# Substitutions in a nanobody directed at the molybdopterin synthase catalytic subunit

The nanobody covers a mostly helical surface of the molybdopterin synthase catalytic subunit from Pseudomonadota. One helical stretch presents lysines among aliphatic side chains, while another presents a glutamate and a histidine and leads into a short loop. Aromatic residues border the site.

Target sequence: MPGKIHVSVTTKPIDITAAHDFVADPAHGAFNSFIGAVRRTNLGKDVVGVSYDVFEPLAEKVLLKLCEKVRDSYGGKINIYLAHYKGRLDVGGISVAIAVSTPHRAESFEACRTLIEELKHSAPIWKQEHYADGDSEWVQGHALCQHGQGDDHKSHIHA

Starting nanobody sequence: QVQLVESGGGSVQAGGSLRLSCAASGSISSFLYMGWYRQAPGKQRELVAAILDDGETFYADFVKGRFTISRDNAKNTVYLQMNSLKPEDTAVYYCKAYLTLSRDKAILGDYWGQGTQVTVSS

Computed backbone of the complex, before any changes:
């Protein structure tokens, strides 16, 4: 019996308790989660909010397929909850929640990290920072890389 | 190391058609999806169309049935047939591929082509 997966893109506040309740399983002794929240500072500027734009039909399918591949790599012995926010958030607002449960702790750390790392590379999510003195351009969400010359990073940065 | 090679861009009058191709080269075992993005001067890069490993397709709303994405799985090549082109379709079109990861693999993330210019004149 493969574990449960929930994936959503939501305009409502992300419910962390629901995420943990979803992944709970008597056979799984380890829980792990990642909660992404809007910080007060970005690139040395004061942030008052962040807007996330998401191409929902593709994003939900891609994130579901990602979760399914991660579940398969653990022989189905993992429950996964992944939610991403769409819309405007104030500082402290939760943009993403990932919760996993696995039989043992090593898998929970590994899977949780994999999911957040791959989310930033795979999903069509864009963000715009709202600074105290003006808005940023829309950029690929969760990316911290700068637009550069040279191009040899593993993903869209360079090889 | 993956390289994406785009072709098929060019100039065309409004109402015309172009077909873009994107071939993946190098060592590739599988994709989760491939797709086309575009970027006009002063605008952010935006999704045009995508095709998943199972063949499901997605299109941006502005496409309105004018473009068709397709894939030759044996050649890891995607095509974008663009019909009824409008001046607002003028942009650099980029191919994107997202490779799947394995728990044990070090190769992760998305890859982008160099871009091909599409220019639609009135």
């Amino acid at each position: 019996m493969p574990g449960k997966i929930h994936v959503s893109v939501t305009t409502k506040p992300i419910d962390i308790t629901a995420a943990h309740d979803f992944v709970a399983d008597p056979a799984h002794g380890a829980f792990n989660s990642f909660i992404g929240a809007v910080r007060r500072t970005n690139l040395g500027k004061d942030v008052v909010g962040v807007s996330y734009d998401v191409f929902e039909p593709l994003a939900e399918k891609v994130l579901l397929k990602l979760c399914e591949k991660v579940r398969d790599s653990y022989g189905g012995k993992i429950n996964i909850y992944l939610a991403h926010y769409k819309g405007r958030l104030d500082v402290g607002g939760i943009s993403v929640a990932i919760a996993v449960s696995t039989p043992h702790r090593a898998e929970s750390f590994e899977a949780c990290r994999t999911l957040i790392e791959e989310l930033k590379h795979s999903a069509p999510i864009w963000k715009q920072e709202h600074y105290a003195d003006g808005d940023s351009e829309w950029v690929q969400g969760h990316a911290l890389c700068q637009h550069g010359q040279g191009d040899d990073h593993k993903s869209h940065i360079h090889a | 190391q993956v390289q994406l090679v785009e072709s098929g861009g060019g100039s065309v009058q409004a109402g015309g058609s172009l077909r873009l191709s994107c071939a993946a080269s190098g060592s590739i075992s599988s994709f989760l999806y491939m797709g086309w993005y575009r970027q006009a001067p002063g605008k952010q890069r935006e999704l045009v169309a995508a095709i998943l490993d199972d063949g499901e397709t997605f299109y941006a709303d502005f496409v309105k049935g004018r473009f068709t994405i397709s894939r030759d799985n044996a050649k890891n090549t995607v095509y974008l047939q663009m019909n009824s082109l409008k001046p607002e379709d003028t942009a650099v079109y980029y191919c994107k591929a997202y490779l799947t990861l394995s728990r044990d693999k070090a190769i992760l993330g998305d890859y982008w082509g160099q871009g091909t210019q599409v220019t639609v004149s009135s």

All structures and binding changes described here are computed, not measured in the laboratory. Residues are numbered sequentially along each chain, rather than by an antibody scheme.

In the starting model, the binder's Asp53, Asp54 and Glu56, all in CDR2, form salt bridges with target Lys65 or Lys61. CDR1 meets target Val62, Lys65 and Ser122, CDR3 lies around target Lys69 and Glu118, and the framework reaches the aromatic border. Each variant is built from and compared with the working design, meaning the best design up to that point.

## Tyr33Arg/Leu101Glu/Asp110Pro

In the prediction, Tyr33Arg/Leu101Glu/Asp110Pro seems to diminish affinity greatly. Binder Tyr33 originally rests on target Val62 and hydrogen-bonds to the backbone of target Ser122, while binder Leu101 lies against target Thr114 and Glu118. The variant cannot be placed reliably, so its contacts are unknown. A charge beside valine, an acid beside glutamate or a proline constraining CDR3 could each be responsible. The starting sequence remains the working design.

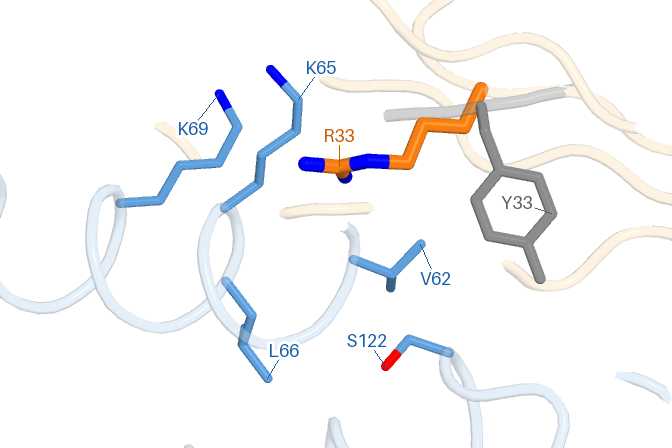
Tyr33Arg overlaid on the earlier pose near target Val62, Lys65 and Ser122, with the old side chain gray, the new one orange and target residues blue. Only one of the repeated predictions is pictured each time, with dashes for its possible hydrogen bonds; the discussion ignores those that don't recur across predictions.

## Leu52Trp/Arg103Tyr/Asp110Ser

Should Leu52Trp/Arg103Tyr/Asp110Ser be adopted, the target is expected to be held far more weakly. In CDR2, Leu52 sits against target Lys61 and Lys65. In CDR3, Arg103 has no lasting contact and Asp110 only grazes target His121, Gln140 and His156. No dependable complex emerges, and the variant is dropped. Tryptophan may be too bulky to fit beside the lysines, although its effect is not isolated.

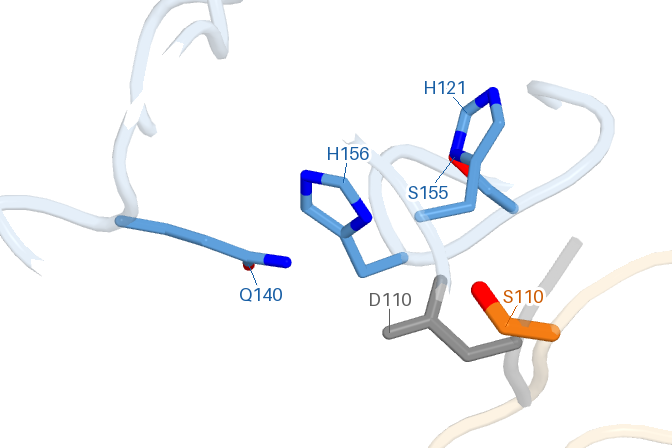
Asp110Ser overlaid on the earlier pose near target His121, Gln140 and His156.

## Ser29Tyr/Tyr98Phe/Asp110Gly

The computed verdict on Ser29Tyr/Tyr98Phe/Asp110Gly is worsened binding. Without its hydroxyl, CDR3 residue 98 loses the hydrogen bond to target Glu118, and the ring lies against target His121, Ser122 and Ala123. Binder positions 29 and 110 make little or no contact before or after. The binder shifts, gaining framework hydrogen bonds to target Asp53 and Gln140 but parting its Thr100 from target Lys69. In this sequence context the losses may outweigh the gains, and the variant is not kept.

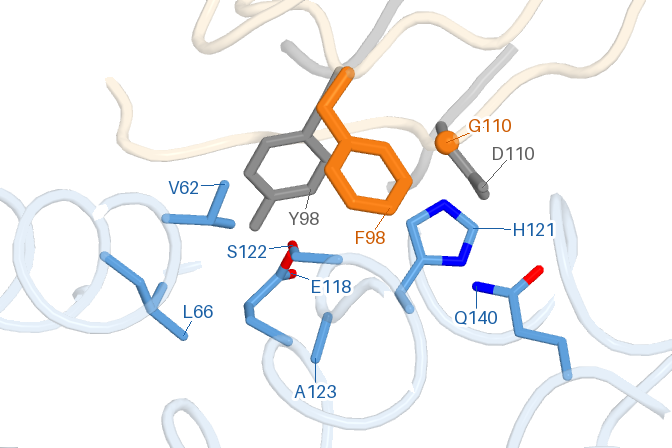
Tyr98Phe and Asp110Gly with target Glu118, His121, Ser122 and Ala123.

## Tyr33Pro/Arg103Lys/Asp110Ile

As modelled, Tyr33Pro/Arg103Lys/Asp110Ile renders the binder much less sticky toward the target. The variant finds no trustworthy orientation and is discarded. Proline in CDR1 has neither the aromatic ring that meets target Val62 nor a side-chain donor for the backbone of target Ser122. That is a plausible cause, since the other substituted positions contribute little direct contact.

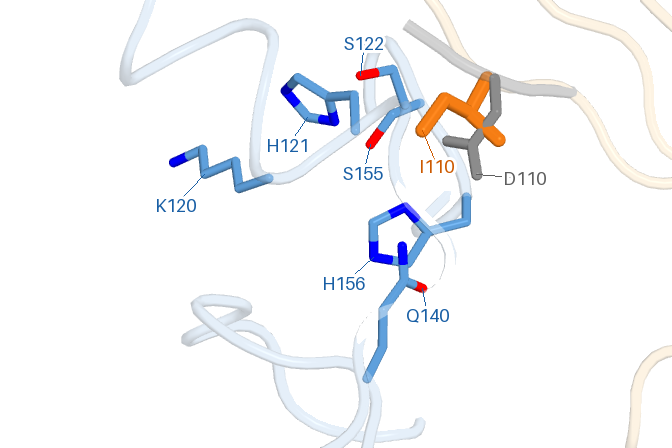
Asp110Ile overlaid on the earlier pose near target His121, Gln140 and His156.

## Asp54Asn/Gly109Thr

With Asp54Asn/Gly109Thr in place, the binder is predicted to fall far short of the working design. Asparagine removes the CDR2 charge that pairs with target Lys65. Threonine adds a branched side chain where a CDR3 glycine just brushes target His121. Weaker electrostatic attraction or a strained loop could explain the result, but the complex is too uncertain to distinguish them. Neither substitution is retained.

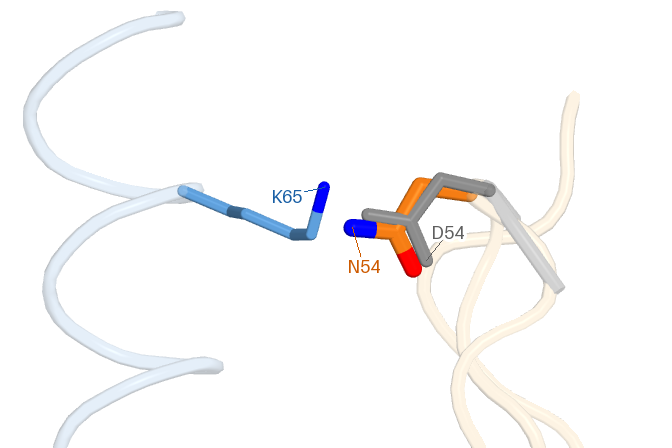
Asp54Asn overlaid on the earlier pose beside target Lys65.

## Leu32Ile/Arg103Pro

The model estimates that Leu32Ile/Arg103Pro boosts binding. In CDR1, Leu32 touches target Lys65, whereas Ile32 also reaches target Lys69. Binder position 103 stays out of steady contact. As the binder moves, its Tyr98 leaves target His121 and its Thr100 loosens from target Lys69. Isoleucine may fit the hydrocarbon stems of the lysines better, or proline may usefully stiffen CDR3. Both substitutions enter the working design.

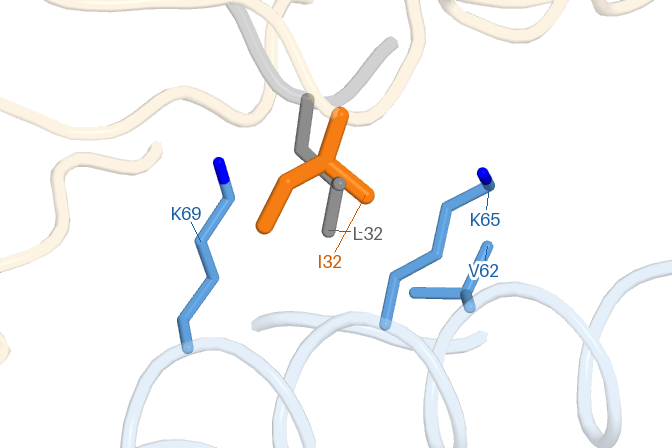
Leu32Ile with target Val62, Lys65 and Lys69.

## Tyr98Phe/Thr100Ile/Leu108Phe

Tyr98Phe/Thr100Ile/Leu108Phe seems to enhance predicted affinity. Binder Phe98 gives up the hydrogen bond to target Glu118 but adds target Leu66 to its contacts with Val62 and Ser122. Binder Ile100 settles against target Lys69, which threonine hardly reaches. Binder Phe108 keeps the leucine's contact with target Glu118 and extends across Leu66, Lys69 and Val70. In the shifted complex, binder Ile32 trades target Lys69 for Val62.

Together, these CDR3 side chains appear to cover the nonpolar face of the helix more fully, which may repay the lost hydrogen bond. All three are carried forward.

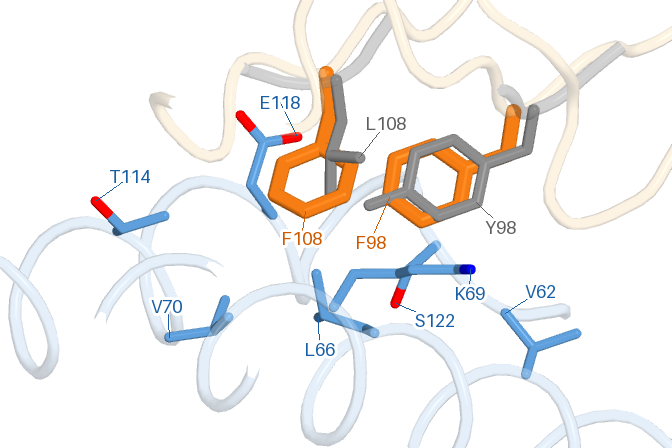
Leu108Phe and Tyr98Phe with target Val62, Leu66, Lys69, Val70 and Glu118.

## Tyr33Asp/Ala50Gly/Asp53Glu

If Tyr33Asp/Ala50Gly/Asp53Glu is adopted, the modelled hold on the target becomes far weaker. Binder Tyr33 covers target Leu58 and Val62, binder Ala50 also meets that leucine, and binder Asp53 pairs with target Lys65. The variant has no reliable placement and is rejected. Glutamate preserves the charge, so a reasonable suspicion is that aspartate and glycine leave the hydrophobic patch poorly covered.

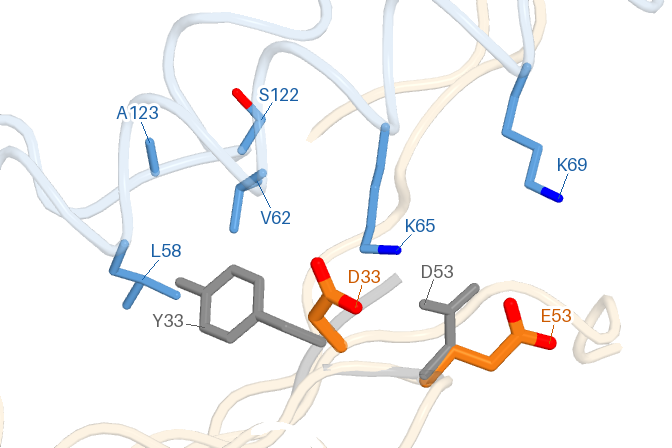
Tyr33Asp and Asp53Glu overlaid on the earlier pose near target Leu58, Val62, Lys65 and Ser122.

## Ile32Leu/Glu56Lys

For Ile32Leu/Glu56Lys, the verdict is greatly worsened predicted binding. The salt bridge from binder Glu56 to target Lys61 gives way to neighbouring positive charges. Binder Leu32 keeps target Lys65 but loses Val62, and the accompanying shift takes binder Phe108 off target Val70. Repulsion and poorer nonpolar fit may both contribute. The working design is unchanged.

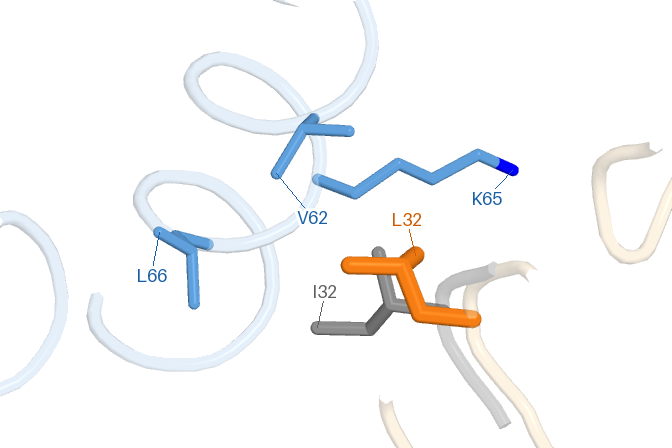
Ile32Leu with target Val62, Lys65 and Leu66.

## Asp53Asn/Lys105Arg/Ala106Gly

In the computed complex, Asp53Asn/Lys105Arg/Ala106Gly makes the binder adhere less well. Binder Asn53 offers target Lys65 a hydrogen bond in place of a salt bridge. In CDR3, Gly106 lacks the methyl group that meets target Val70, and Arg105 loses a faint contact with target Ser73. These small losses may add up, even though the repositioned binder regains the bond from its Tyr33 to the backbone of target Ser122. The variant is set aside.

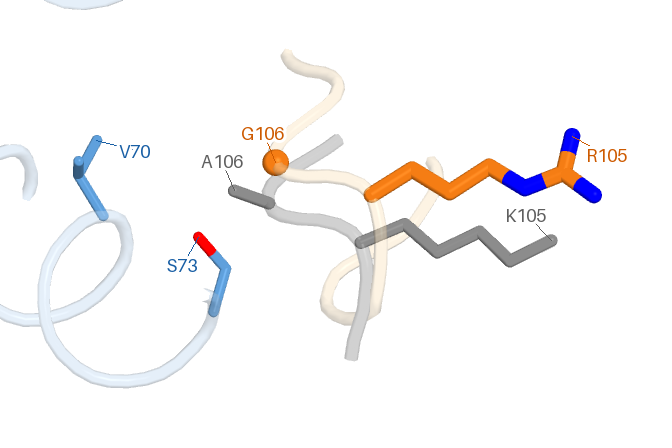
Ala106Gly and Lys105Arg with target Val70 and Ser73.

## Asp53Ser/Phe108Tyr

Carrying Asp53Ser/Phe108Tyr, the binder underperforms the working design in predicted binding. Binder Ser53 no longer engages target Lys65. Binder Tyr108 still lies against target Leu66, Lys69 and Glu118, but the complex shifts, and both it and binder Ala106 lose target Val70. A hydroxyl may suit that nonpolar edge poorly, though its effect cannot be separated from the missing salt bridge. Neither change is kept.

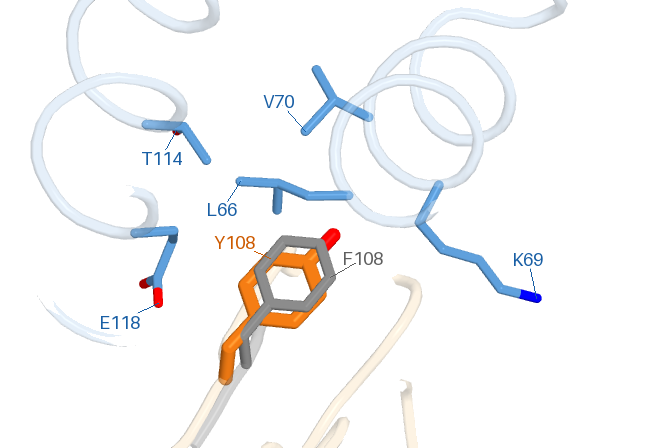
Phe108Tyr with target Leu66, Lys69, Val70 and Glu118.

## Phe98Tyr/Ala106Gly/Asp110Val

By the model's estimate, Phe98Tyr/Ala106Gly/Asp110Val sharply diminishes binding. Binder Tyr98 recovers its hydrogen bond to target Glu118 but leaves Leu66. Binder Gly106 loses target Val70, and binder Ile32 slips off target Val62. Binder Val110 touches target His121 without the aspartate's hydrogen bond. The restored bond to the glutamate apparently cannot offset these mostly nonpolar losses, and the variant is dropped.

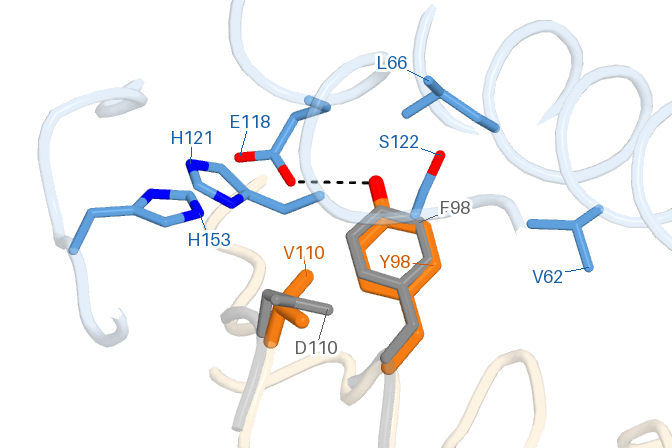
Phe98Tyr and Asp110Val with target Val62, Leu66, Glu118 and His121.

## Glu56Asp/Tyr59Ile/Ile100Asp

Glu56Asp/Tyr59Ile/Ile100Asp appears to lower computed affinity. Binder Asp56 preserves the salt bridge to target Lys61, and binder position 59 loses only a glancing contact with target Phe55. Target Lys69 gains a salt bridge with binder Asp100 and hydrogen bonds to the backbone of binder Ser102 and Pro103. The contacts do not explain the decline, although stripping water from charged groups can cost more than their pairing returns. The working design stands.

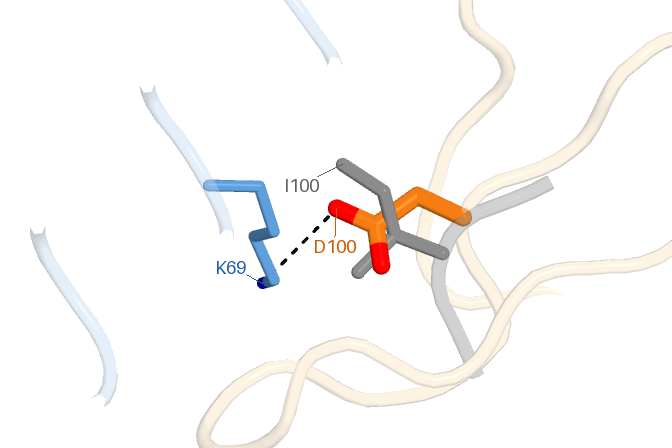
Ile100Asp with target Lys69.

## Ile32Trp/Asp53Glu/Ala106Gln

Should Ile32Trp/Asp53Glu/Ala106Gln be adopted, a far weaker hold on the target is predicted. Each substitution enlarges a binder side chain already in contact: Ile32 with target Val62 and Lys65, Asp53 with target Lys65, and Ala106 with target Val70. Crowding along the helix is plausible, but there is no dependable structure in which to check it. The variant is not retained.

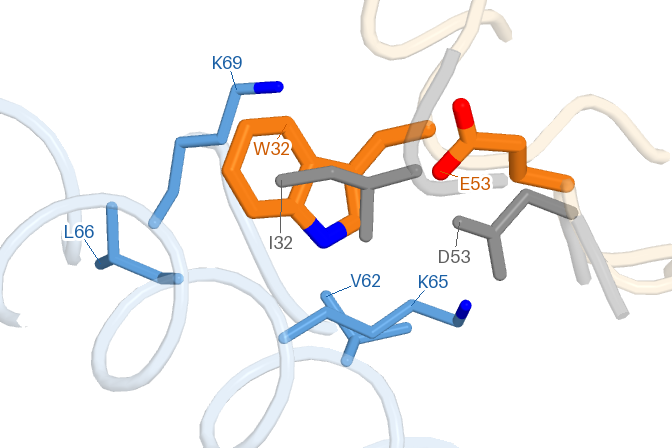
Ile32Trp and Asp53Glu overlaid on the earlier pose near target Val62, Lys65, Leu66 and Lys69.

## Tyr33Trp/Asp53Ser/Asp110Ser

The modelled verdict on Tyr33Trp/Asp53Ser/Asp110Ser is roughly steady binding. Binder Trp33 covers target Leu58 and Val62 as tyrosine does, and it hydrogen-bonds to the backbone of target Ser122. Binder Ser110 keeps a hydrogen bond to target His121, now to its backbone, while binder Ser53 forfeits the salt bridge to target Lys65. Gains and losses may cancel in the shifted complex, or that bridge may be dispensable here. The working design is not replaced.

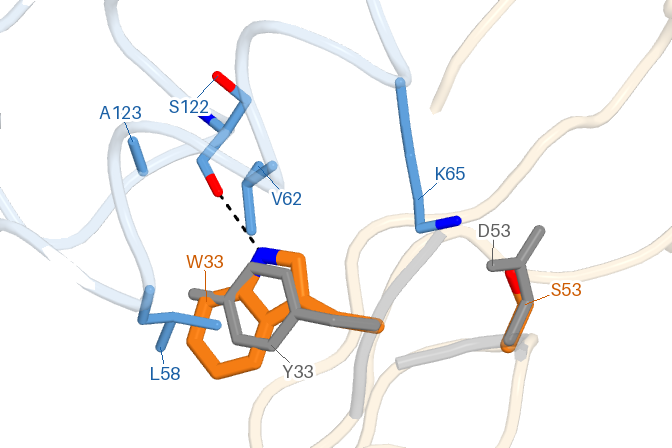
Tyr33Trp and Asp53Ser with target Leu58, Val62, Lys65 and Ser122.

## Ser29Tyr/Phe58Met/Asp110Gly

In the prediction, Ser29Tyr/Phe58Met/Asp110Gly renders the binder stickier toward the target. In CDR2, Met58 retains the phenylalanine's contacts with target Pro57, Leu58 and Lys61 but not Phe55. Binder Gly110 gives up the hydrogen bond to target His121, and binder Tyr29 makes no lasting contact. Elsewhere, binder Tyr33 bonds to the backbone of target Ser122, binder Gln44 bonds to target Asp53, and binder Glu56 lies closer along target Lys61. Binder Tyr37 leaves target Trp126.

Flexible methionine and glycine may let their neighbours settle in this context, but no single substitution can be credited. All three join the working design.

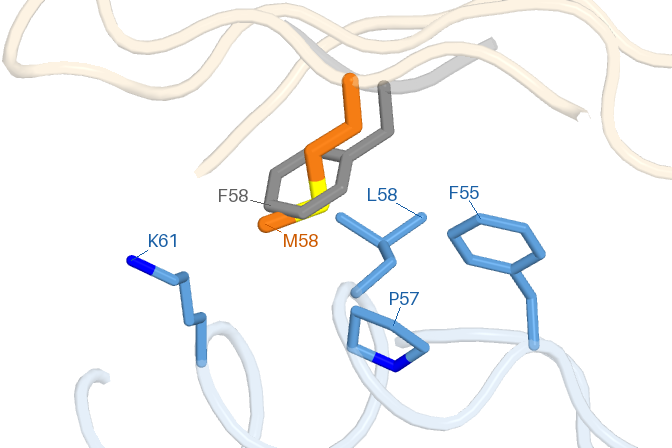
Phe58Met with target Phe55, Pro57, Leu58 and Lys61.

## Ile32Leu/Glu56Ile

With Ile32Leu/Glu56Ile in place, the binder is expected to trail the working design by a wide margin. Binder Ile56 cannot form a salt bridge and scarcely reaches target Lys61. Binder Leu32 meets target Lys69 instead of Val62 and Lys65, and binder Tyr33 loses target Leu58, although CDR3 gains contacts with target Thr114 and Glu118. No like charge is introduced, so the lost ion pair, the altered CDR1 fit or both may be enough. The variant is discarded.

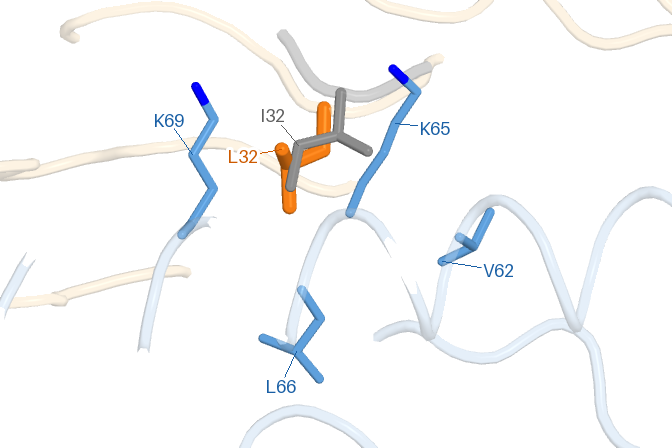
Ile32Leu with target Val62, Lys65, Leu66 and Lys69.

## Ile32Leu/Ala50Asn/Gly110Leu

The model estimates that Ile32Leu/Ala50Asn/Gly110Leu greatly diminishes binding. Asparagine puts a larger, polar group where binder Ala50 meets target Leu58. The new leucines alter the branching beside target Val62 and Lys65 and add bulk near target His121. Any of these might disturb the fit, but the variant cannot be positioned with confidence. None is carried forward.

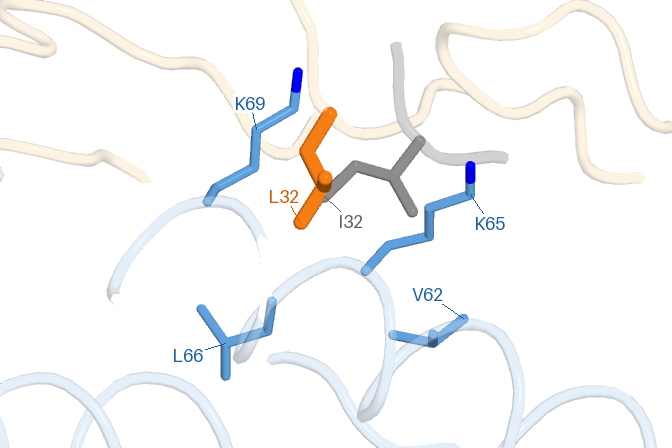
Ile32Leu overlaid on the earlier pose near target Val62, Lys65, Leu66 and Lys69.

## The resulting design

The best design overall carries Ser29Tyr/Leu32Ile/Phe58Met/Tyr98Phe/Thr100Ile/Arg103Pro/Leu108Phe/Asp110Gly. Its predicted binding is far better than that of the starting nanobody, and its interface is modelled with confidence.

Final sequence: QVQLVESGGGSVQAGGSLRLSCAASGSIYSFIYMGWYRQAPGKQRELVAAILDDGETMYADFVKGRFTISRDNAKNTVYLQMNSLKPEDTAVYYCKAFLILSPDKAIFGGYWGQGTQVTVSS

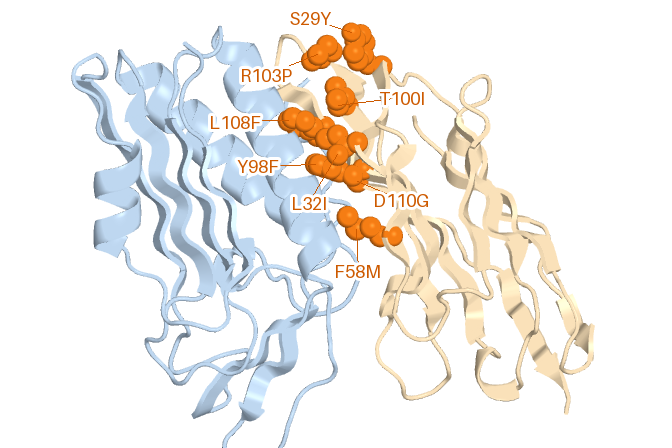
The whole final complex, with the target pale blue, the binder pale orange and side chains that differ from the start as orange spheres.

## What the target wants from a binder

Because the substitutions always come in groups, preferences at single positions are inferences. The predictions favor nonpolar cover over target Leu58, Val62, Leu66 and Val70 and the stems of the adjacent lysines. CDR3 supplies this through Phe98, Ile100, Ala106 and Phe108, and CDR2 through Ala50, Leu52 and Met58. CDR1 contributes Ile32 and an aromatic hydrogen-bond donor at position 33, tyrosine or possibly tryptophan, that reaches the backbone of target Ser122.

Beside this patch, the predictions favor acids at binder positions 53, 54 and 56, facing target Lys65 and Lys61, although binder Asp53 can be replaced in at least one combination. At the border, binder Lys96 bonds to the backbone of target His121 and Ser122, while framework Leu47, Trp112 and Gln44 meet target Phe55, Trp126 and Trp138, respectively. Binder Tyr29, Pro103 and Gly110 make little contact, so any benefit from them is probably indirect.

The predictions disfavor binders with leucine or tryptophan in place of Ile32, a charge or proline at 33, or no acid at 54 or 56. The same holds for variants that replace the alanines at 50 or 106, enlarge Leu52, or add hydroxyls to the paired phenylalanines at 98 and 108. An added salt bridge or hydrogen bond does not guarantee better predicted binding on this surface, where close nonpolar fit flanked by the CDR2 acids fares best.